Scientist: The feature that catches my eye is a tryptophan, exposed on a helix of the target with a lysine and leucines nearby. What are we looking at?

Colleague: The target is MecA from Bacillaceae, an adaptor protein that delivers other proteins to a bacterial protease. Everything we say about effects here comes from a structure prediction model, not from measurement, and real binding may differ.

Scientist: Then here are the two chains to start from.
Target, MecA: MRLERISVNQFKIFLTYDDLNERGYTKEDLWNNLPKANQLFQDMLYEACEELNMDLDGMLKVKVHMLQAQGMIIVVTQNDNDQLESEEYIELKVTMDESKEMIFVFNDFEDVIQSAKAIINQFDLNASLYAYDDLYYLNINETSLTERIRGDLISIMSEYASPSTMTSYILNEHGNVIAENNALQILVHYF
Binder, starting design: RSLTVRLAPLGRRTSLVRDDDGRPEVLVERTEALLFPARDRREGIAAAMVAITAATQEAMRELFQ

Computed backbone of the complex, before any changes:
């Protein structure tokens, strides 16, 4: 993958089909396997934004150049409000998954319930709940959190739980999944 | 955790170009614009990801149908 900053608000990614294969993707994955394609482009965009130190907020425009034999060139433009207005659009729903995990460990299920009640109205969060080795683990997906909100969340959760070095890999392999993605909503609804 | 992204297709072009060996090769170009501003970096990456995926699927369909 080659990354080039064109300007303060524009960058270009060149991704060959060989680059795809080196990352474990096939050309067919780009259109036959939506989750894999999304994962590839998400990882690529995080790499680009981190290397270029770009916020990637505001009005965005994307241009994809697909070369039949070589691969693809992706141009991302930020804050381009001078484009043609369009009354025609498509609407897509996306889950904002990131690999970053925030996991809290609880000794008592009541503390899990109380923590869910404390945070559900203040934050729009996805969380998964696990039981493992007589403890409860709440994995909060922080993909949608600002740094300030993350600090507030940690401060609130410290009243109920401890931060954990546990990983979702271990919990999924060895633990019992109590609720996936919507644990907070389930806890508040039933208890 | 769901984000609804609205994309406007601004452009579509198919052309013949030459590869590194001078052989003709088809190029498909797709442009998508986010209709609403992304509020932060995470939202921007999610929106850009969906836009790139949508444009890529359309381009692949044209190239390889």
């Amino acid at each position: 993958m080659r990354l080039e900053r064109i300007s303060v608000n524009q960058f270009k990614i060149f991704l060959t089909y060989d680059d795809l294969n080196e990352r474990g993707y096939t050309k067919e994955d780009l259109w036959n396997n939506l989750p894999k394609a999304n994962q590839l482009f998400q990882d690529m965009l995080y790499e680009a934004c981190e290397e270029l130190n770009m916020d990637l907020d505001g009005m965005l425009k994307v241009k994809v150049h697909m070369l039949q034999a070589q691969g693809m060139i992706i141009v991302v433009t930020q804050n381009d409000n001078d484009q043609l207005e369009s009354e025609e659009y498509i609407e897509l729903k996306v889950t904002m998954d990131e690999s970053k995990e925030m996991i809290f460990v609880f000794n008592d299920f009541e503390d899990v319930i109380q923590s869910a009640k404390a945070i559900i109205n203040q934050f729009d969060l996805n969380a998964s709940l696990y039981a493992y080795d007589d403890l409860y683990y709440l994995n909060i997906n922080e993909t949608s959190l600002t740094e300030r909100i993350r600090g507030d969340l940690i401060s609130i959760m410290s009243e109920y739980a401890s931060p954990s070095t546990m990983t979702s890999y271990i919990l999924n392999e060895h633990g019992n999944v109590i609720a996936e993605n919507n644990a907070l909503q389930i806890l508040v609804h039933y208890f | 955790r769901s984000l609804t992204v609205r994309l406007a297709p601004l452009g579509r072009r198919t052309s013949l170009v030459r590869d590194d060996d001078g052989r003709p090769e088809v190029l498909v170009e797709r442009t998508e614009a986010l209709l609403f501003p992304a509020r932060d970096r995470r939202e921007g990456i999610a929106a850009a990801m969906v836009a790139i995926t949508a444009a890529t699927q359309e381009a692949m369909r044209e190239l390889f149908q």

Colleague: That tryptophan is the target's Trp31. The binder's long helix runs past it, while two binder strands pair with target strands, one along Ile90 to Met96 and the other along Leu60 to Gln68. The starting design is our first reference.

Scientist: Trial 1 makes three replacements: arginine 6 to methionine, alanine 55 to tyrosine and methionine 60 to isoleucine. If the reference acquires them, which way does binding move?

Colleague: Downward, most likely, and a long way, so the reference stays. On the first strand, Arg6 pairs with the target's Glu91; Met6 loses that salt bridge and rests on Leu84 and Tyr89. On the helix, Tyr55 still meets Val64, and Ile60 keeps Leu30, Trp31 and Met66 but loses Lys27. The lost charge pair may contribute, though the three changes can't be separated.

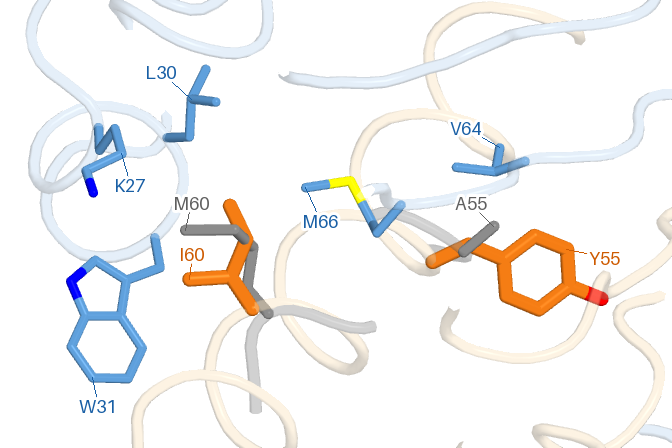
Close-up of methionine 60 to isoleucine and alanine 55 to tyrosine, old side chains gray and new ones orange, with the target's Lys27, Leu30, Trp31, Val64 and Met66 in blue. The close-ups each come from a single predicted structure, whose polar contacts are dashed; a bond that most other predictions lack is treated as absent in the text.

Scientist: Trial 2 is a single replacement in the second strand, arginine 30 to isoleucine. Is binding impaired by it?

Colleague: Yes, severely impaired by prediction, and the reference is unchanged. Arg30 contributes a backbone hydrogen bond to the target's Val64. With Ile30 the model can't settle on a trustworthy pose, so there are no new contacts to read, and the old ones don't explain the drop.

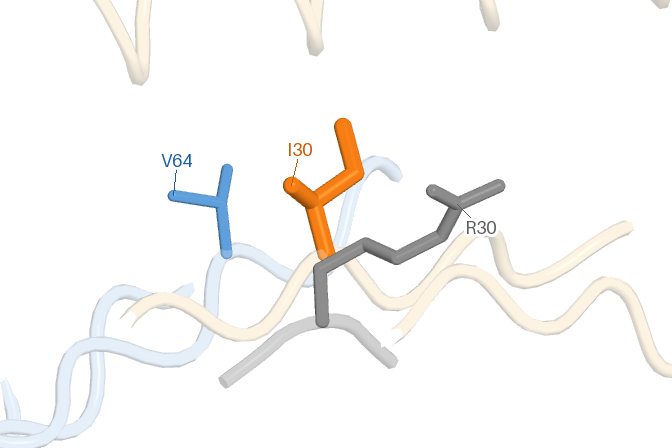
Close-up of arginine 30 to isoleucine, with the target's Val64 drawn.

Scientist: Trial 3 stays on that strand, with leucine 27 to isoleucine. Does this variant bind the target more or less avidly than the reference?

Colleague: About equally avidly, by prediction, so it isn't carried forward. Leu27 touches the target's His65 and Leu67; Ile27 keeps only Leu67. The two side chains are similar in size and equally greasy, which probably explains why so little changes.

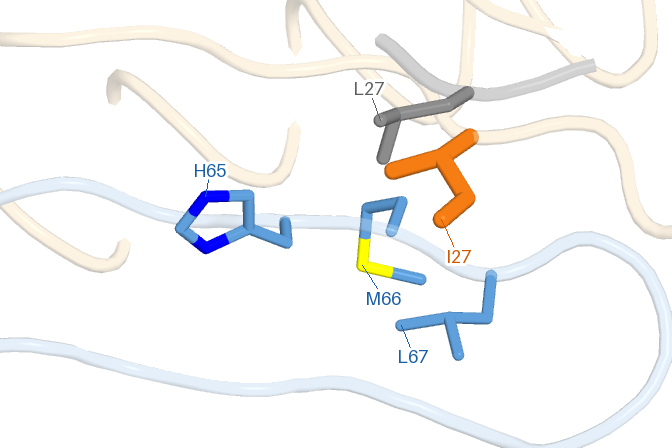
Close-up of leucine 27 to isoleucine, with the target's His65, Met66 and Leu67 drawn.

Scientist: Trial 4 pairs alanine 38 to isoleucine, in the loop before the helix, with leucine 63 to serine, near the helix's end. Which direction would binding move?

Colleague: Downward, most likely, by a wide margin; the reference holds. Ile38 keeps Ala38's backbone bond to the target's Gly58 and its contact with Asp57, and adds Leu60. Ser63 swaps Leu63's contact with Met66 for a hydrogen bond to Gln68. Losing a greasy side chain beside Met66 may hurt, but the pair can't be untangled.

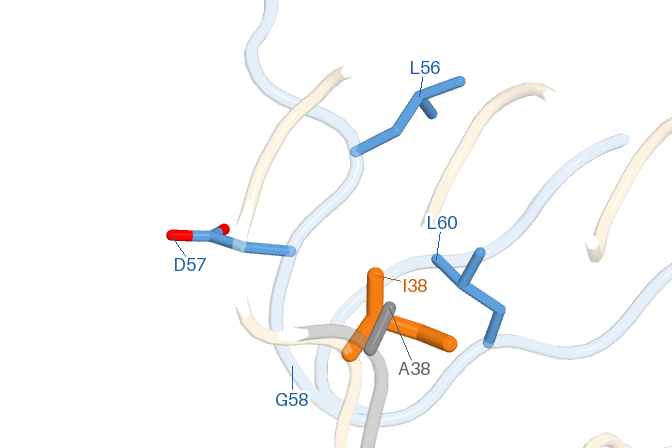
Close-up of alanine 38 to isoleucine, with the target's Leu56, Asp57, Gly58 and Leu60 drawn.

Scientist: Trial 5 is glutamate 29 to glutamine, mid-strand. Is binding impaired?

Colleague: Yes, impaired according to the model, though not drastically, and the reference stays. Glu29 sits against the target's Lys63 and His65 and hydrogen-bonds to His65. Gln29 loses those contacts, though its backbone now bonds to Met66. Glutamine is close in size but uncharged, so a weaker attraction to Lys63 is a reasonable inference.

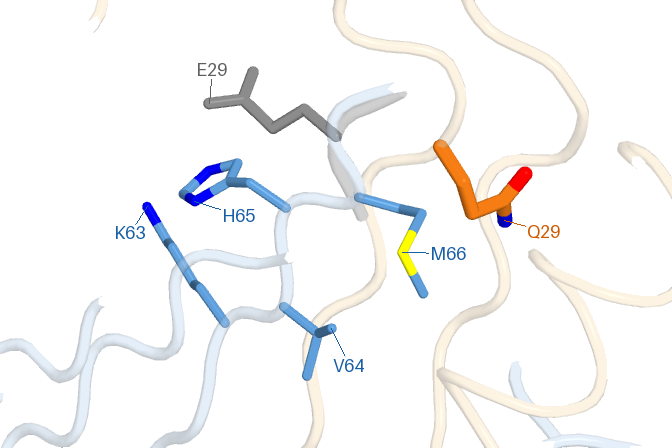
Close-up of glutamate 29 to glutamine, with the target's Lys63, Val64, His65 and Met66 drawn.

Scientist: Trial 6 returns to that position with glutamate 29 to arginine, plus leucine 35 to tyrosine in the loop and alanine 48 to leucine on the helix. More avid than the reference, or less?

Colleague: Far less avid, as predicted, and nothing is carried forward. In the reference, Glu29 faces Lys63 and His65, Leu35 rests on the target's Tyr89, and Ala48 on its Leu45. The variant has no dependable pose. Arg29 would put positive charge near Lys63, a plausible problem, but any of the three could be responsible.

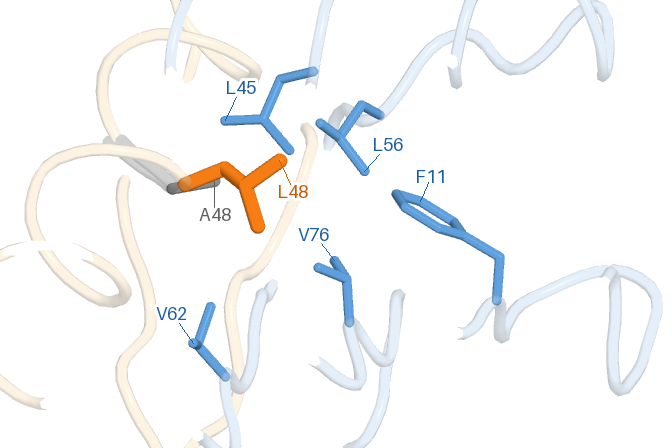
Close-up of alanine 48 to leucine, the variant laid onto the earlier design's pose, with the target's Leu45, Leu56, Val62 and Val76 among the residues drawn.

Scientist: Trial 7 brings back arginine 30 to isoleucine, now with threonine 53 to glutamine and arginine 61 to alanine, both on the helix. Which way does binding move?

Colleague: Upward, most likely, and all three replacements enter the reference. Ile30 keeps the backbone bond to Val64. Thr53 hydrogen-bonds to the target's Asn38 and touches Phe41; Gln53 drops that bond but reaches Leu34 as well as Phe41. Ala61 largely gives up Arg61's contact with Trp31. The longer Gln53 may help, yet the gain belongs to the set. Ile30 fared badly alone, so its effect seems to depend on its company.

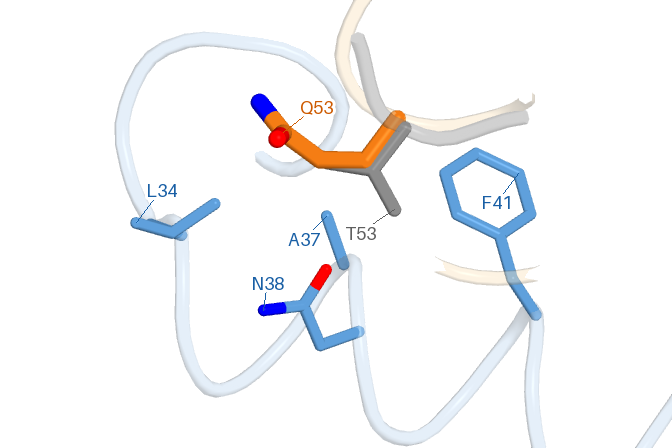
Close-up of threonine 53 to glutamine, with the target's Leu34, Ala37, Asn38 and Phe41 drawn.

Scientist: Trial 8 starts from that reference, with valine 26 to threonine on the second strand and threonine 56 to valine on the helix. Is binding impaired by the pair?

Colleague: Not at all; the prediction is that it's enhanced, and both join the reference. Thr26 keeps Val26's backbone bond to the target's Gln68 and adds a hydrogen bond to that residue. Val56 touches the same Leu30, Phe41 and Met66 that Thr56 did. Both swaps seem to match polarity to surroundings, polar by Gln68 and greasy among greasy neighbors, though their shares are unknown.

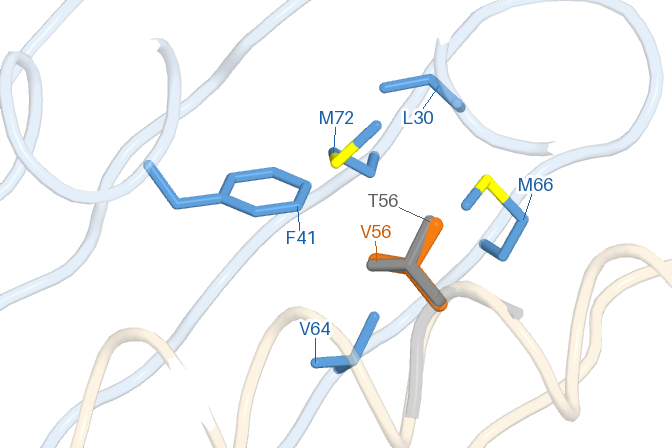
Close-up of threonine 56 to valine, with the target's Leu30, Phe41, Val64, Met66 and Met72 drawn.

Scientist: Trial 9 goes one residue along the helix, glutamine 57 to arginine. Does it bind more or less avidly?

Colleague: Equally avidly, or nearly so, in the model, and the reference keeps Gln57. That side chain hydrogen-bonds to the backbone of the target's Leu30 and Trp31 and touches Leu34. Arg57 keeps the bond at Trp31 and lies against that residue, but loses Leu30 and Leu34. The exchange looks roughly even.

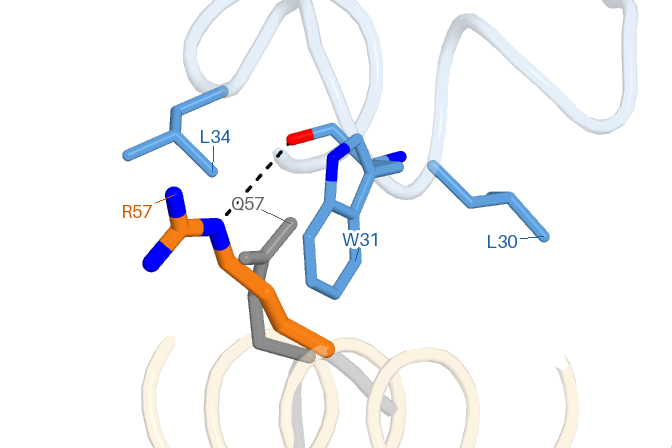
Close-up of glutamine 57 to arginine, with the target's Leu30, Trp31 and Leu34 drawn.

Scientist: Trial 10 puts a big ring in the second strand: valine 28 to tryptophan. Which direction for binding?

Colleague: Downward, most likely, and steeply, so Val28 remains. Both residues make the same backbone bond to the target's Met66, and the tryptophan side chain gains no target contact of its own. Nearby, Thr26 loses its backbone bond to Gln68. Tryptophan is far bulkier than valine, so it may disturb the strand around it.

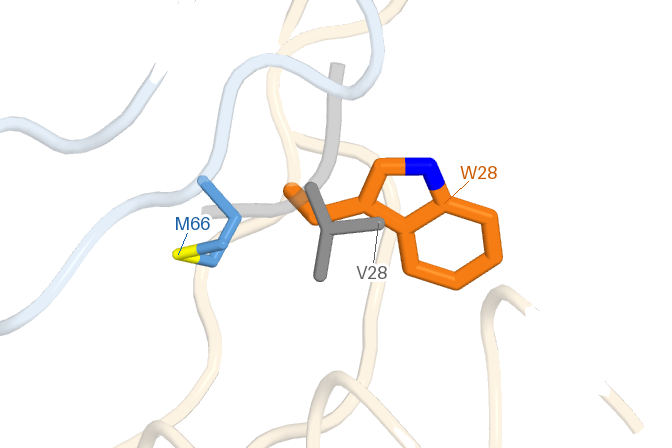
Close-up of valine 28 to tryptophan, with the target's Met66 drawn.

Scientist: Trial 11 makes three replacements at the start of the helix: arginine 41 to asparagine, glutamate 43 to valine and alanine 48 to aspartate. Is binding impaired?

Colleague: Yes, heavily impaired by prediction, and the reference stands. Arg41 forms salt bridges with the target's Glu50 and Asp55 and hydrogen-bonds to the backbone of Met54. Glu43 touches Met96, and Ala48 touches Leu45. The variant yields no reliable pose. Asparagine has no charge to offer those acids, a likely handicap, but the blame can't be divided.

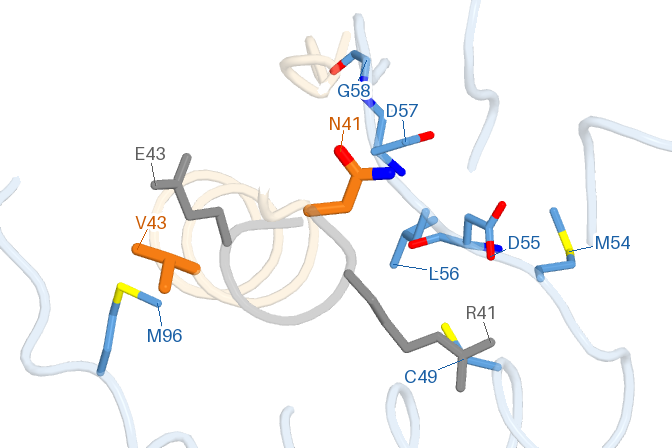
Close-up of arginine 41 to asparagine and glutamate 43 to valine, the variant laid onto the earlier design's pose, with the target's Met54, Asp55, Gly58 and Met96 among the residues drawn.

Scientist: Trial 12 tests position 48 alone, alanine to phenylalanine. More avid than the reference, or less?

Colleague: Much less avid, the model suggests, and Ala48 stays. Ala48 touches only the target's Leu45, whereas Phe48 also meets Leu56, Leu60, Val62 and Val76. Despite those greasy contacts, Pro37 loses Gly58 and Met49 loses Phe41. The ring is probably too large for this spot, pushing its neighbors out of place.

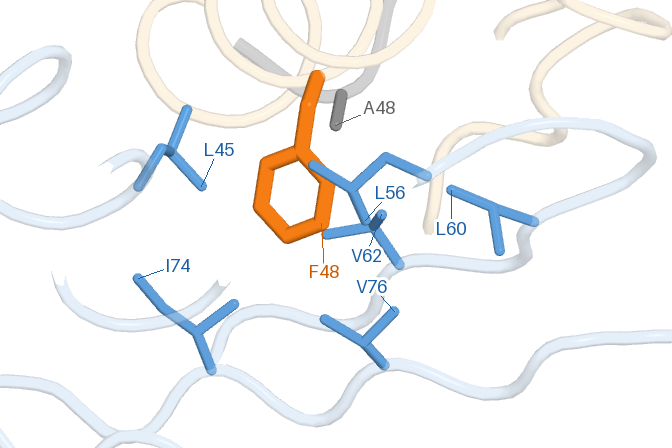
Close-up of alanine 48 to phenylalanine, with the target's Leu45, Leu56, Leu60, Val62, Ile74 and Val76 drawn.

Scientist: Trial 13 enlarges another alanine, on the first strand: alanine 8 to leucine. Which way does binding move?

Colleague: Downward, most likely, by a clear but not extreme amount; the reference is unchanged. Ala8 only grazes the target's Ser86, Glu88 and Tyr89, while Leu8 settles on Leu84 and Tyr89. Meanwhile Leu3 loses Met96, Arg6 loses its packing on Glu91, and Leu35 loses Tyr89. The extra bulk may cost more nearby than it earns.

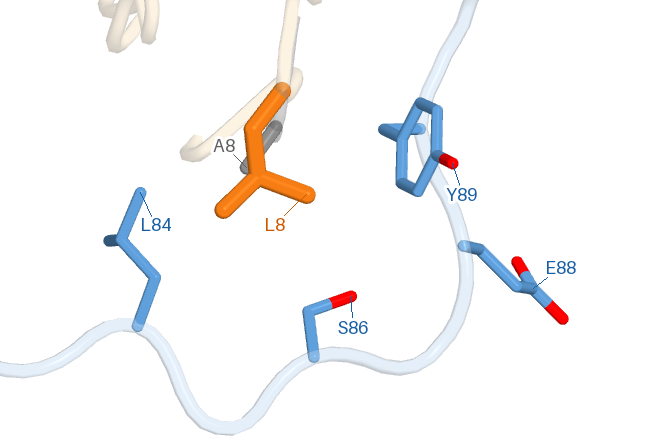
Close-up of alanine 8 to leucine, with the target's Leu84, Ser86, Glu88 and Tyr89 drawn.

Scientist: Trial 14 changes two leucines on that strand, leucine 7 to glutamate and leucine 10 to tyrosine. Is binding impaired?

Colleague: Yes, badly impaired by prediction, and both leucines stay. Leu7 has a backbone bond to the target's Ile90, and Leu10 lies on Lys61 and Leu84. In the variant neither position holds a steady contact, the whole pose shifts, and Arg1 and Leu3 lose their backbone bonds to Met96 and Val94. A charged Glu7 probably suits the greasy Ile90 poorly, but Tyr10 may share the blame.

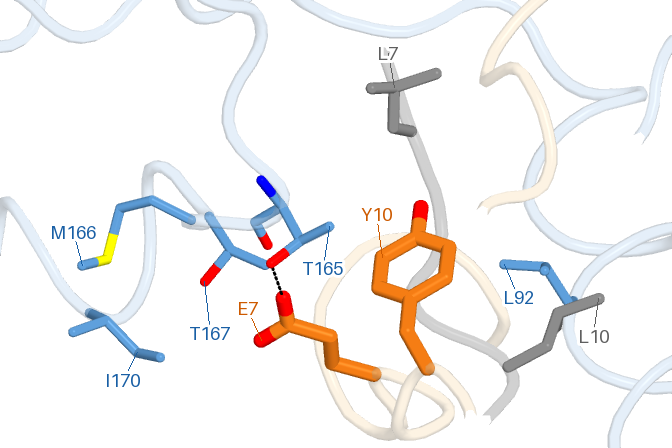
Close-up of leucine 7 to glutamate and leucine 10 to tyrosine, the old binder laid onto the new pose, with the target's Leu92, Thr165, Met166, Thr167 and Ile170 drawn.

Scientist: Trial 15 is a tiny addition on the helix, glycine 44 to serine. Does it bind more or less avidly?

Colleague: Less avidly, by prediction, so the glycine remains. Gly44 barely brushes the target's Leu56 and Leu60. Ser44 gains a hydrogen bond to the backbone of Leu56, yet Leu3 loses Met96, Arg6 its packing on Glu91, and Leu10 Leu84. Even a small side chain may be tight here, though the contacts don't settle it.

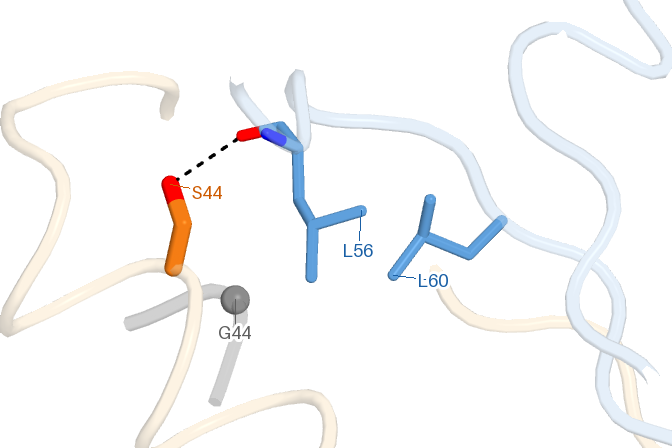
Close-up of glycine 44 to serine, with the target's Leu56 and Leu60 drawn.

Scientist: Trial 16 is leucine 34 to methionine, at the end of the second strand. Which direction?

Colleague: Downward, most likely, and sharply; Leu34 stays. It bonds to the target's Leu60 through its backbone and packs against the same residue. With Met34 the model finds no pose it trusts. Both side chains are greasy, so the contacts don't explain such a large fall.

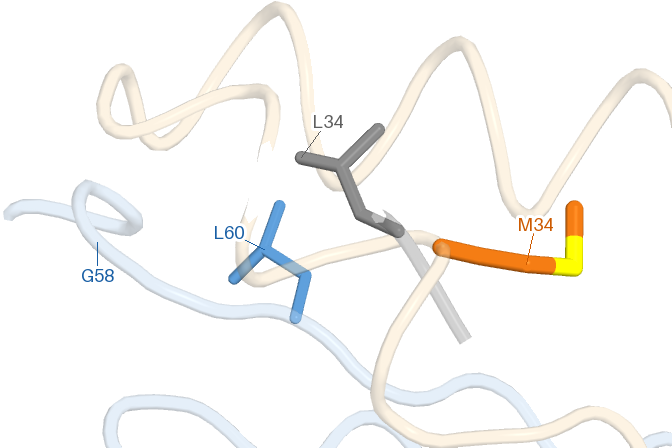
Close-up of leucine 34 to methionine, the variant laid onto the earlier design's pose, with the target's Gly58 and Leu60 drawn.

Scientist: Trial 17 combines serine 2 to proline with leucine 7 to isoleucine, both on the first strand. Is binding impaired?

Colleague: Yes, impaired in the model, by a moderate amount, and neither is kept. Pro2 barely meets the target's Val94, just as Ser2 does, and Ile7 keeps the backbone bond to Ile90. But neighboring Arg1 loses its backbone bond to Met96. Proline's rigid ring may be behind that, though the pair isn't separated.

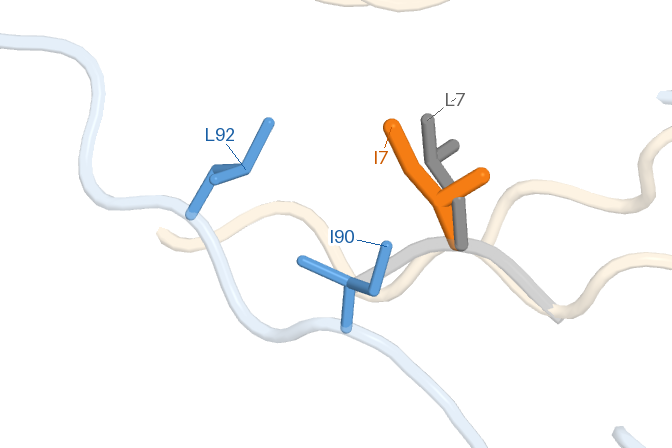
Close-up of leucine 7 to isoleucine, with the target's Ile90 and Leu92 drawn.

Scientist: Trial 18 is glutamate 32 to tyrosine, on the second strand. More avid than the reference, or less?

Colleague: More avid, by prediction, and Tyr32 enters the reference. Glu32 contributes only its backbone bond to the target's Val62. Tyr32 keeps that and lays its side chain against Ile90. An aromatic ring beside a greasy residue probably outweighs some losses, including Gln57's hydrogen bond to the backbone of Trp31.

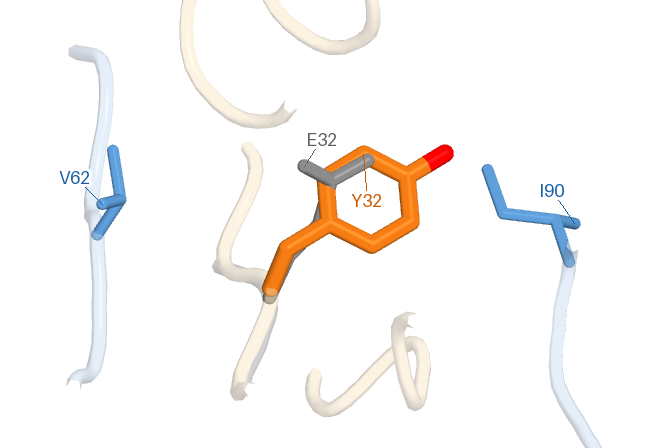
Close-up of glutamate 32 to tyrosine, with the target's Val62 and Ile90 drawn.

Scientist: So where does the reference end up?

Colleague: With that last replacement it's the best design overall, predicted to be far better than the start. It carries Thr26, Ile30, Tyr32, Gln53, Val56 and Ala61.
Final binder: RSLTVRLAPLGRRTSLVRDDDGRPETLVEITYALLFPARDRREGIAAAMVAIQAAVQEAMAELFQ

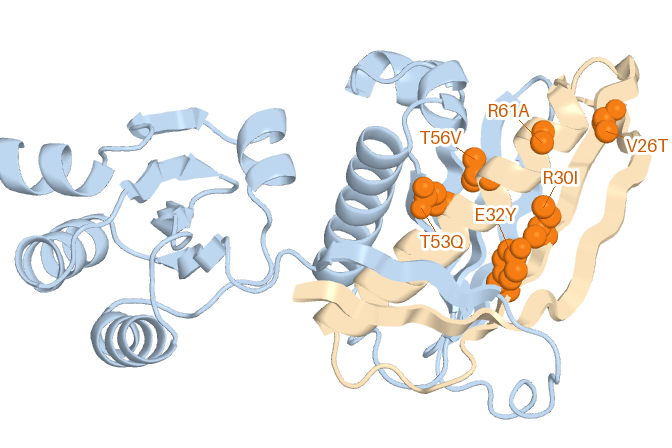
The whole final complex, target pale blue and binder pale orange, with the side chains that differ from the start as orange spheres.

Scientist: What, then, does this target want from a binder?

Colleague: The predictions favor keeping both strands paired with the target. On the first, Leu7 belongs over Ile90: both alternatives fare worse, though each arrives with another change. Arg6 suits Glu91, and Ala8 is better small.

Scientist: And the second strand?

Colleague: Each position has its own taste. Threonine suits 26, beside Gln68, and leucine or isoleucine serves at 27. Position 28 wants valine rather than tryptophan. At 29, an acid fits Lys63 and His65. Tyrosine is favored at 32, over Ile90, and leucine at 34. Isoleucine at 30 is conditional, poor alone but acceptable in a better set.

Scientist: What about the helix?

Colleague: Keep it slim where it sits close: glycine at 44 and alanine at 48, where phenylalanine alone does harm, and leucine and aspartate fail in company. Arg41 suits the acidic Asp55. Farther along, Gln53 and Val56 fit the greasy patch around Leu34, Phe41 and Leu30, though both arrive in groups. Near Trp31, position 57 accepts glutamine or arginine.

Scientist: And what should a designer avoid?

Colleague: Bulk in tight places, lost charge partners, and judging a replacement by its new contacts alone. Phe48, Leu8 and Ser44 all gain contacts, and all are predicted to bind less well.